This site on the target, a DUF4276 family protein, poses a problem of mixed chemistry. Arginines, lysines and glutamates crowd its helices, while the neighbouring strands and loop expose nonpolar side chains. A binder has to cover the greasy surface without leaving nearby charges short of partners or water. All complexes described here are models, and the outcomes drawn from them are predictions, not measurements.

Target sequence (possibly one domain of the protein): MVKSIIYLEGGGDSKELRSRCREGFRKLLERNGFKDKMPRFVACGGRNTAFSDFKVAHEQKIYTFVALWVDSEEPLEDIHKTWEHVQKRDGWEKPHNSIDEQLLFMTTCMETLIAADRETLQQVFKPLQESALPSLYNLEKQPRHELYQKLKKATQGCAAPYEKGKISFEVLGKLNAETLQQHLPSVARTWHILQQKL

Starting design, a 77-residue minibinder: MSAFSLEDAVELKFLKQDVDDDAGNLDYLVKEFRKAKGASPEEKAEMLAKIEEQAEKLEKSIEAYARALEAAERRRR

The binder's first helix makes most of the starting contacts. Its Leu6, Val10 and Phe14 rest on the nonpolar patch, and its Glu11, Asp18 and Asp21 pair with target arginines.

The first step combines Tyr28→Leu and Lys57→Arg in the binder, and predicted binding is stronger. On the first helix, Tyr28 only grazes the target's Glu16 and Arg20, and leucine just brushes Arg20. On the second helix, Arg57 keeps the lysine's salt bridge to the target's Glu23 and adds one to Glu30, though it lies near the like charge of Arg26. Arginine's broad charged group may help it span both acids, but neither edit is tested alone. Both carry forward in the running best.

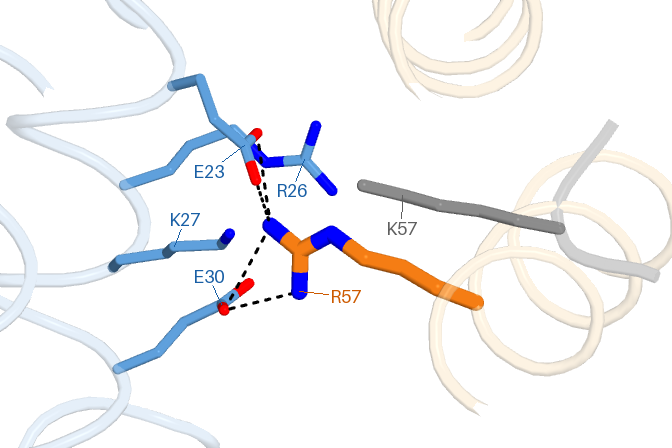
Lys57→Arg beside the target's Glu23, Arg26, Lys27 and Glu30, with the old side chain gray, the new one orange and target residues blue. Only one of the repeated predictions is pictured each time, with dashes for its possible hydrogen bonds; only those that persist from model to model count as bonds in the text.

With Gln17→Tyr, in the middle of the first helix, the modelled interaction gets much weaker. Glutamine lies against the target's Arg22, whereas tyrosine finds no stable contact, and the salt bridge from binder Arg57 to target Glu30 is among the losses elsewhere. The ring apparently cannot settle in these surroundings, and the edit is dropped.

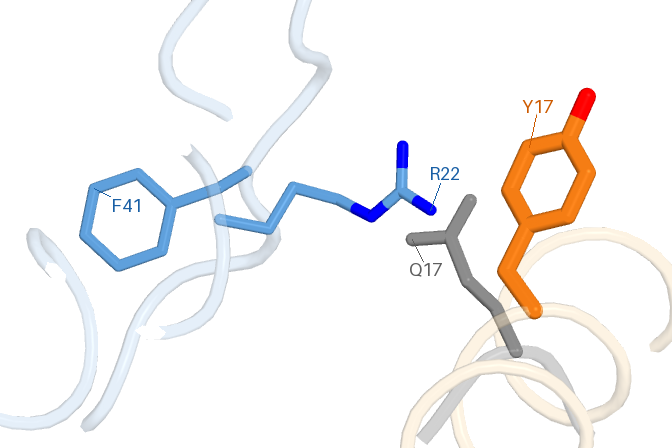
Gln17→Tyr with the target's Arg22 and Phe41.

Arg67→Lys leaves predicted affinity essentially unchanged. Neither side chain at this second-helix position makes lasting contact with the target, and the charge is conserved. The running best keeps arginine.

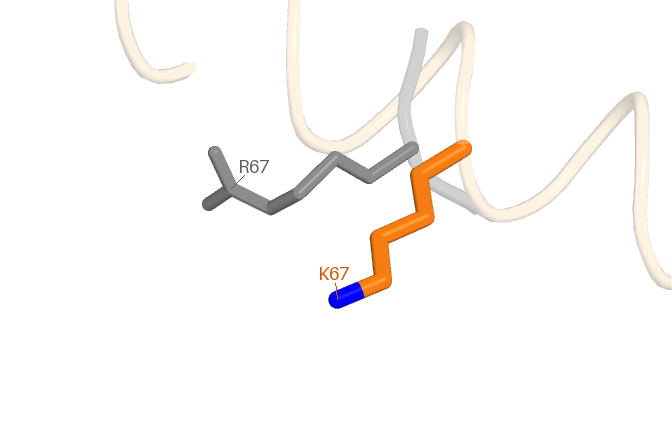
Arg67→Lys, with no target residue near enough to draw.

Pairing Gln17→Tyr with Asn25→Phe makes the design less likely to bind, by the model. Tyr17 again lacks a steady partner. Further along the helix, Phe25 leans on the target's Arg20 and Glu23, which asparagine hardly reaches, while binder Leu6 loses the target's Ile62. The decline is smaller than with Tyr17 alone, so the added ring may compensate in part, but the pair is not kept.

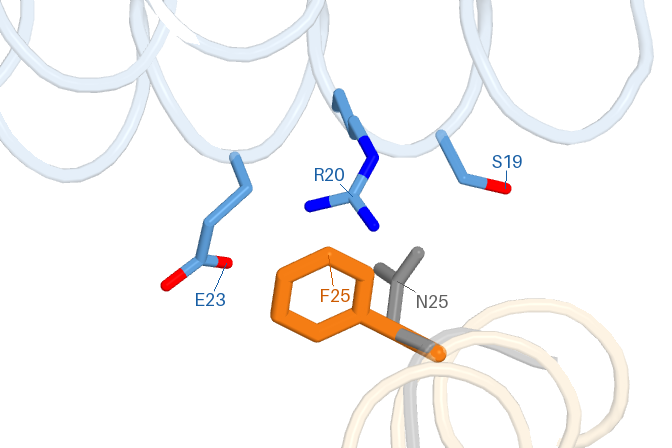
Asn25→Phe with the target's Ser19, Arg20 and Glu23, the old binder superimposed on the new pose.

The next step joins Glu7→Pro to Gln17→Tyr, and predicted affinity decreases sharply. The model finds no reliable placement for the binder. In the running best, Glu7 hydrogen-bonds to the backbone of the target's Met1 and touches Val2. Proline cannot make that bond and may distort the start of the helix, but Tyr17 is costly by itself, so proline's share is unknown. Both are discarded.

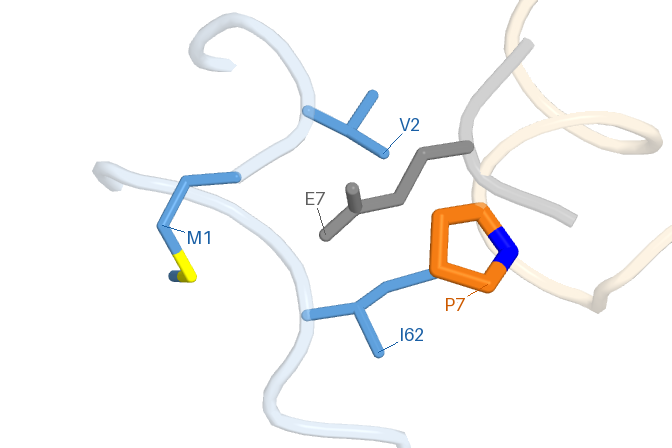
Glu7→Pro near the target's Met1, Val2 and Ile62.

For Gln17→Tyr with Asp18→Ala, predicted binding is far weaker, and the pose is again uncertain. Binder Asp18 forms a salt bridge with the target's Arg40, which alanine cannot do. Losing it could add to the trouble at position 17, though the two effects cannot be separated. The running best stands.

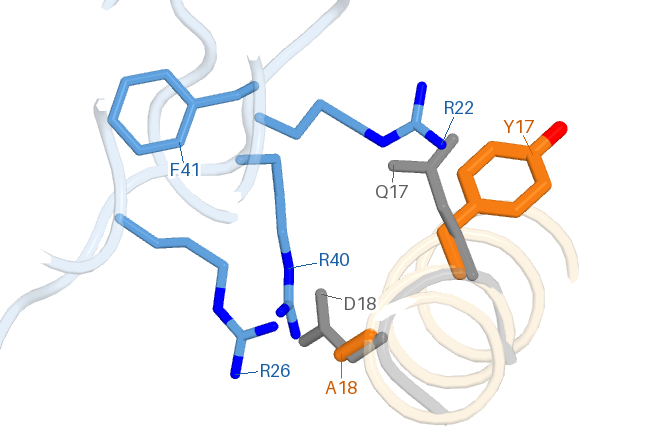
Gln17→Tyr and Asp18→Ala with the target's Arg22, Arg26, Arg40 and Phe41, the variant overlaid on the earlier pose.

Gln17→Leu weakens the modelled interaction. Leucine rests on the target's Arg22 as glutamine does, but binder Arg57 loses its salt bridge to target Glu23. The local contacts do little to explain the decline, and nonpolar character alone seems to offer nothing here. Glutamine stays.

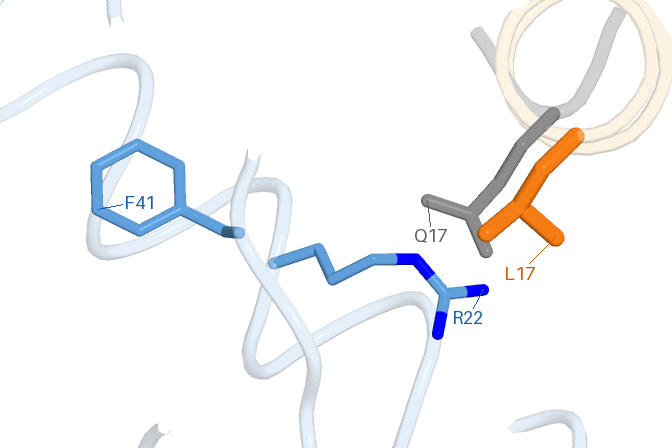
Gln17→Leu with the target's Arg22 and Phe41.

With Glu7→Asp and Val10→Met, the design is about as likely to bind as before, by the model. The shorter Asp7 keeps the hydrogen bond to the target's Met1 but gives up the packing there. Met10 scarcely meets the target's Tyr63, whereas valine sits against both it and Val2. A new salt bridge from binder Asp18 to target Arg26 may offset the looser nonpolar fit. Neither edit is adopted.

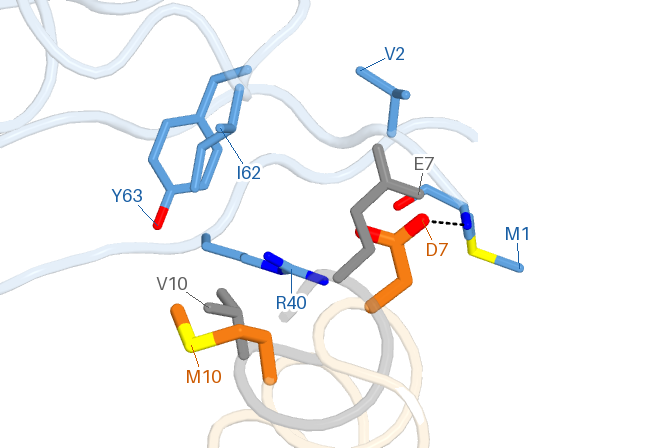
Glu7→Asp and Val10→Met with the target's Met1, Val2, Arg40, Ile62 and Tyr63.

When Gln17→Tyr comes with Asp21→Ser, predicted affinity increases. The tyrosine now lies against the target's Arg22 and Val42 and hydrogen-bonds to the backbone of Ala43. One helical turn away, Asp21 gives up its hydrogen bond to the target's Ser19 and its salt bridge to Arg22. Serine instead hydrogen-bonds to that arginine and nestles against it, while binder Asp18 takes over the salt bridge.

Serine is all that separates this variant from the one with Tyr17 alone. A reasonable inference is that the smaller, neutral residue lets the target's Arg22 and the binder's helix shift enough to seat the ring. Serine's value without tyrosine is untested. Both edits enter the running best.

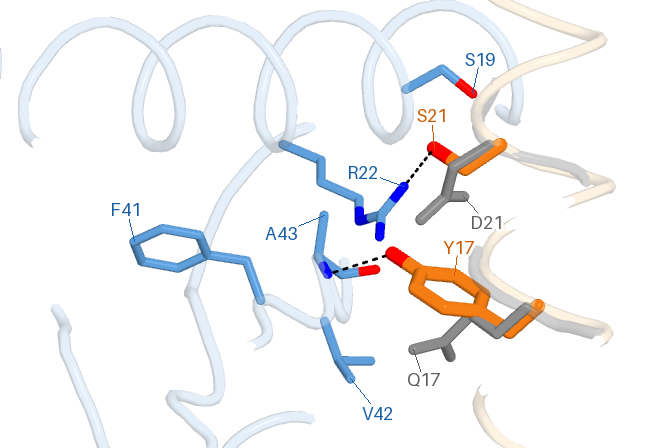
Gln17→Tyr and Asp21→Ser with the target's Ser19, Arg22, Phe41, Val42 and Ala43, the old binder superimposed on the new pose.

After Leu15→Phe, predicted binding is weaker. Both side chains only skim the target's Arg40, so the ring gains no real contact. Elsewhere, binder Leu6 slips off target Ile62 and binder Arg57 regains target Glu30. The extra bulk may nudge the helix, though the contacts give no clear cause. Leucine is retained.

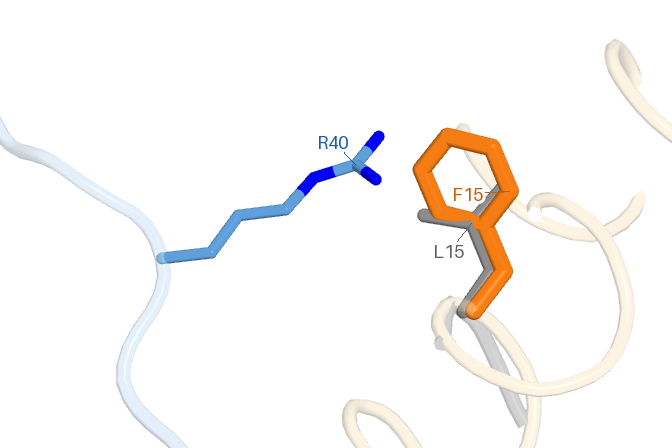
Leu15→Phe beside the target's Arg40.

Ala3→Asn together with Phe14→Asn makes the design far less likely to bind, by the model, and leaves no trustworthy pose. Ala3 sits in a loop with no steady hold on the target. Phe14 covers the target's Ile5, Arg40 and Val42, a strand surface poorly suited to a small polar amide. Removing the ring is the likelier cause, although it is not isolated, and neither edit is kept.

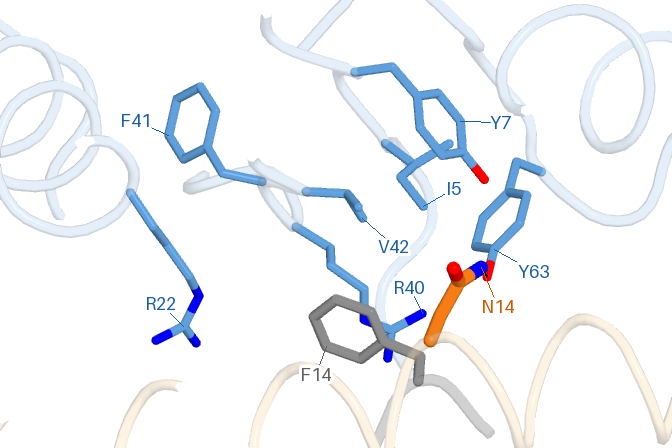
Phe14→Asn with the target's Ile5, Tyr7, Arg22, Arg40, Phe41, Val42 and Tyr63.

With Tyr17→Asp, predicted affinity falls steeply. Aspartate might seem a natural partner for the target's Arg22, yet it hardly touches it, and the contacts with Val42 and the Ala43 backbone vanish. Binder Ser21 also stops packing against Arg22. With serine in place, position 17 appears to need tyrosine's reach and flat surface more than a complementary charge, so tyrosine stays.

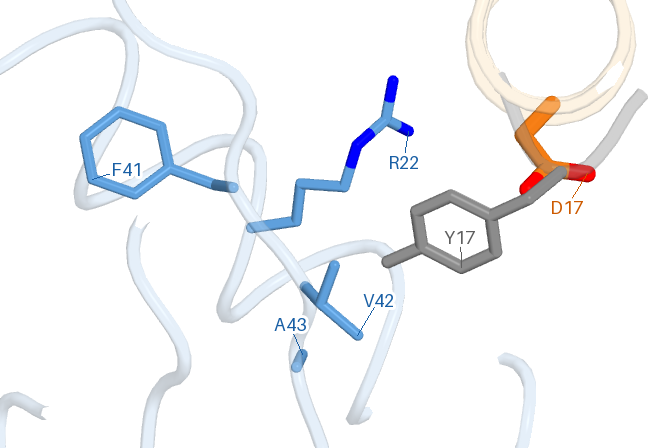
Tyr17→Asp with the target's Arg22, Phe41, Val42 and Ala43.

Glu32→Asp makes no appreciable difference to the modelled interaction. Toward the end of the first helix, either acid forms salt bridges with the target's Arg20 and Lys166 while lying near Glu170. The shorter one loses some packing on Lys166, which suggests that exact length matters little. The running best keeps glutamate.

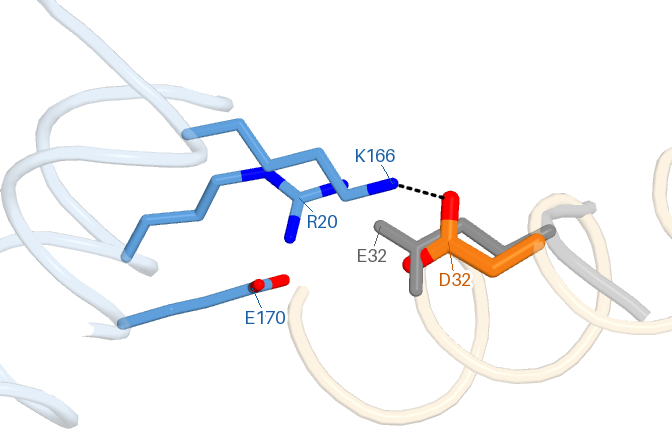
Glu32→Asp with the target's Arg20, Lys166 and Glu170.

The combination of Ser21→Thr and Arg57→Ile gives much weaker predicted binding, with no dependable pose. Threonine keeps a hydroxyl but adds a branch where serine fits against the target's Arg22. Isoleucine cannot replace arginine's salt bridge to the target's Glu23 and is too short to mimic its packing along Arg26. Either edit or both could be responsible, and both are set aside.

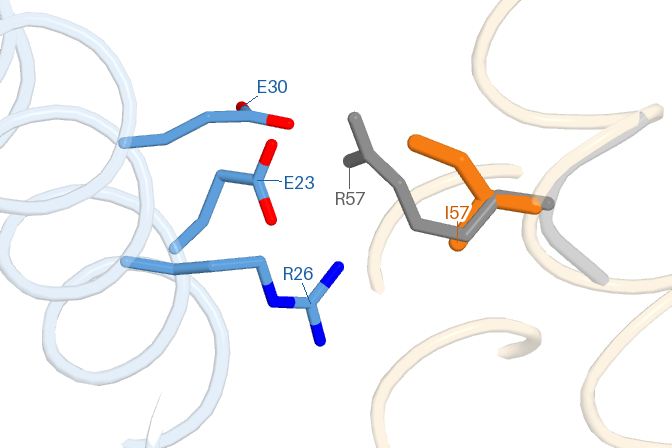
Arg57→Ile with the target's Glu23, Arg26 and Glu30, the variant overlaid on the earlier pose.

With Asp22→Asn in the binder's first helix, the modelled interaction gets stronger. The aspartate forms salt bridges with the target's Arg22 and Arg26, whereas asparagine only brushes Arg22, and binder Arg57 also loses target Glu23. These contacts do not account for the gain. Possibly a neutral amide eases repulsion from nearby acids such as the binder's Asp18. The edit is kept.

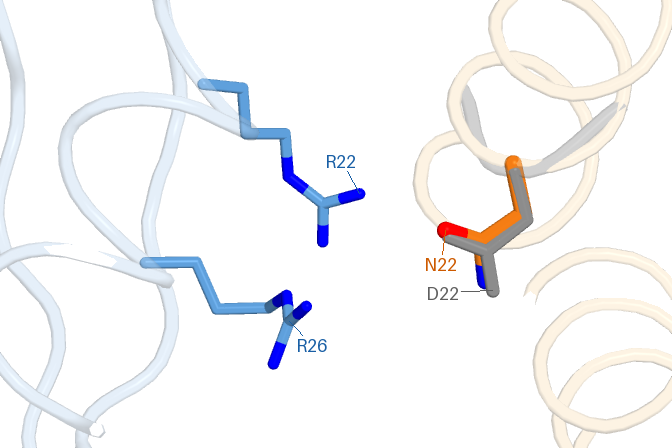
Binder Asp22→Asn with the target's Arg22 and Arg26.

That design is the best overall, carrying Gln17→Tyr, Asp21→Ser, Asp22→Asn, Tyr28→Leu and Lys57→Arg. Its interface is modelled with confidence, and its predicted binding is far stronger than that of the start.

Final design: MSAFSLEDAVELKFLKYDVDSNAGNLDLLVKEFRKAKGASPEEKAEMLAKIEEQAERLEKSIEAYARALEAAERRRR

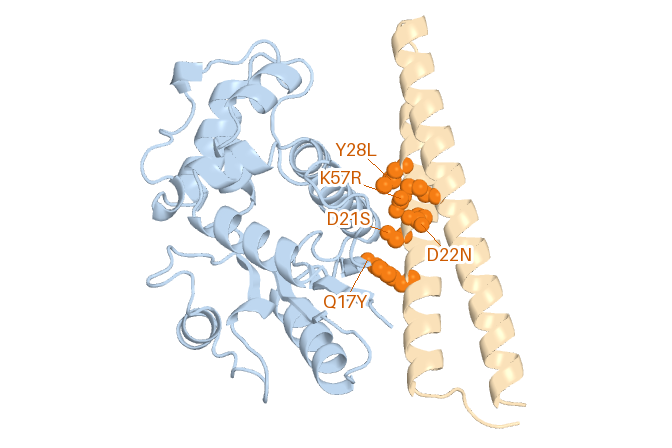
The whole final complex, with the target pale blue, the binder pale orange and the side chains that differ from the start as orange spheres.

For this target, the predictions favor a helix with nonpolar side chains at binder positions 6 and 10, over the target's Ile62 and Tyr63, and an aromatic ring at 14, over Ile5, Arg40 and Val42. The best-supported feature is binder Tyr17 paired with a small, neutral Ser21, which together engage the target's Arg22, Val42 and Ala43 backbone. In the best model, binder Asn25 meets target Ser19, Leu28 lies on Glu16 and Arg20, and Arg57 runs along Arg26, though their separate contributions are unknown.

That model places acids at binder position 11 for the target's Lys3 and Arg40, at 18 for Arg22, and at 32 for Arg20 and Lys166, where either length serves. More negative charge is not always preferred, since asparagine outperforms aspartate at binder position 22. The predictions argue against Tyr17 while Asp21 remains, against leucine or aspartate at 17 in the settings tried, and against phenylalanine at 15. Less certainly, because the edits come in pairs, they also discourage a small polar residue at 14 and combining threonine at 21 with isoleucine at 57.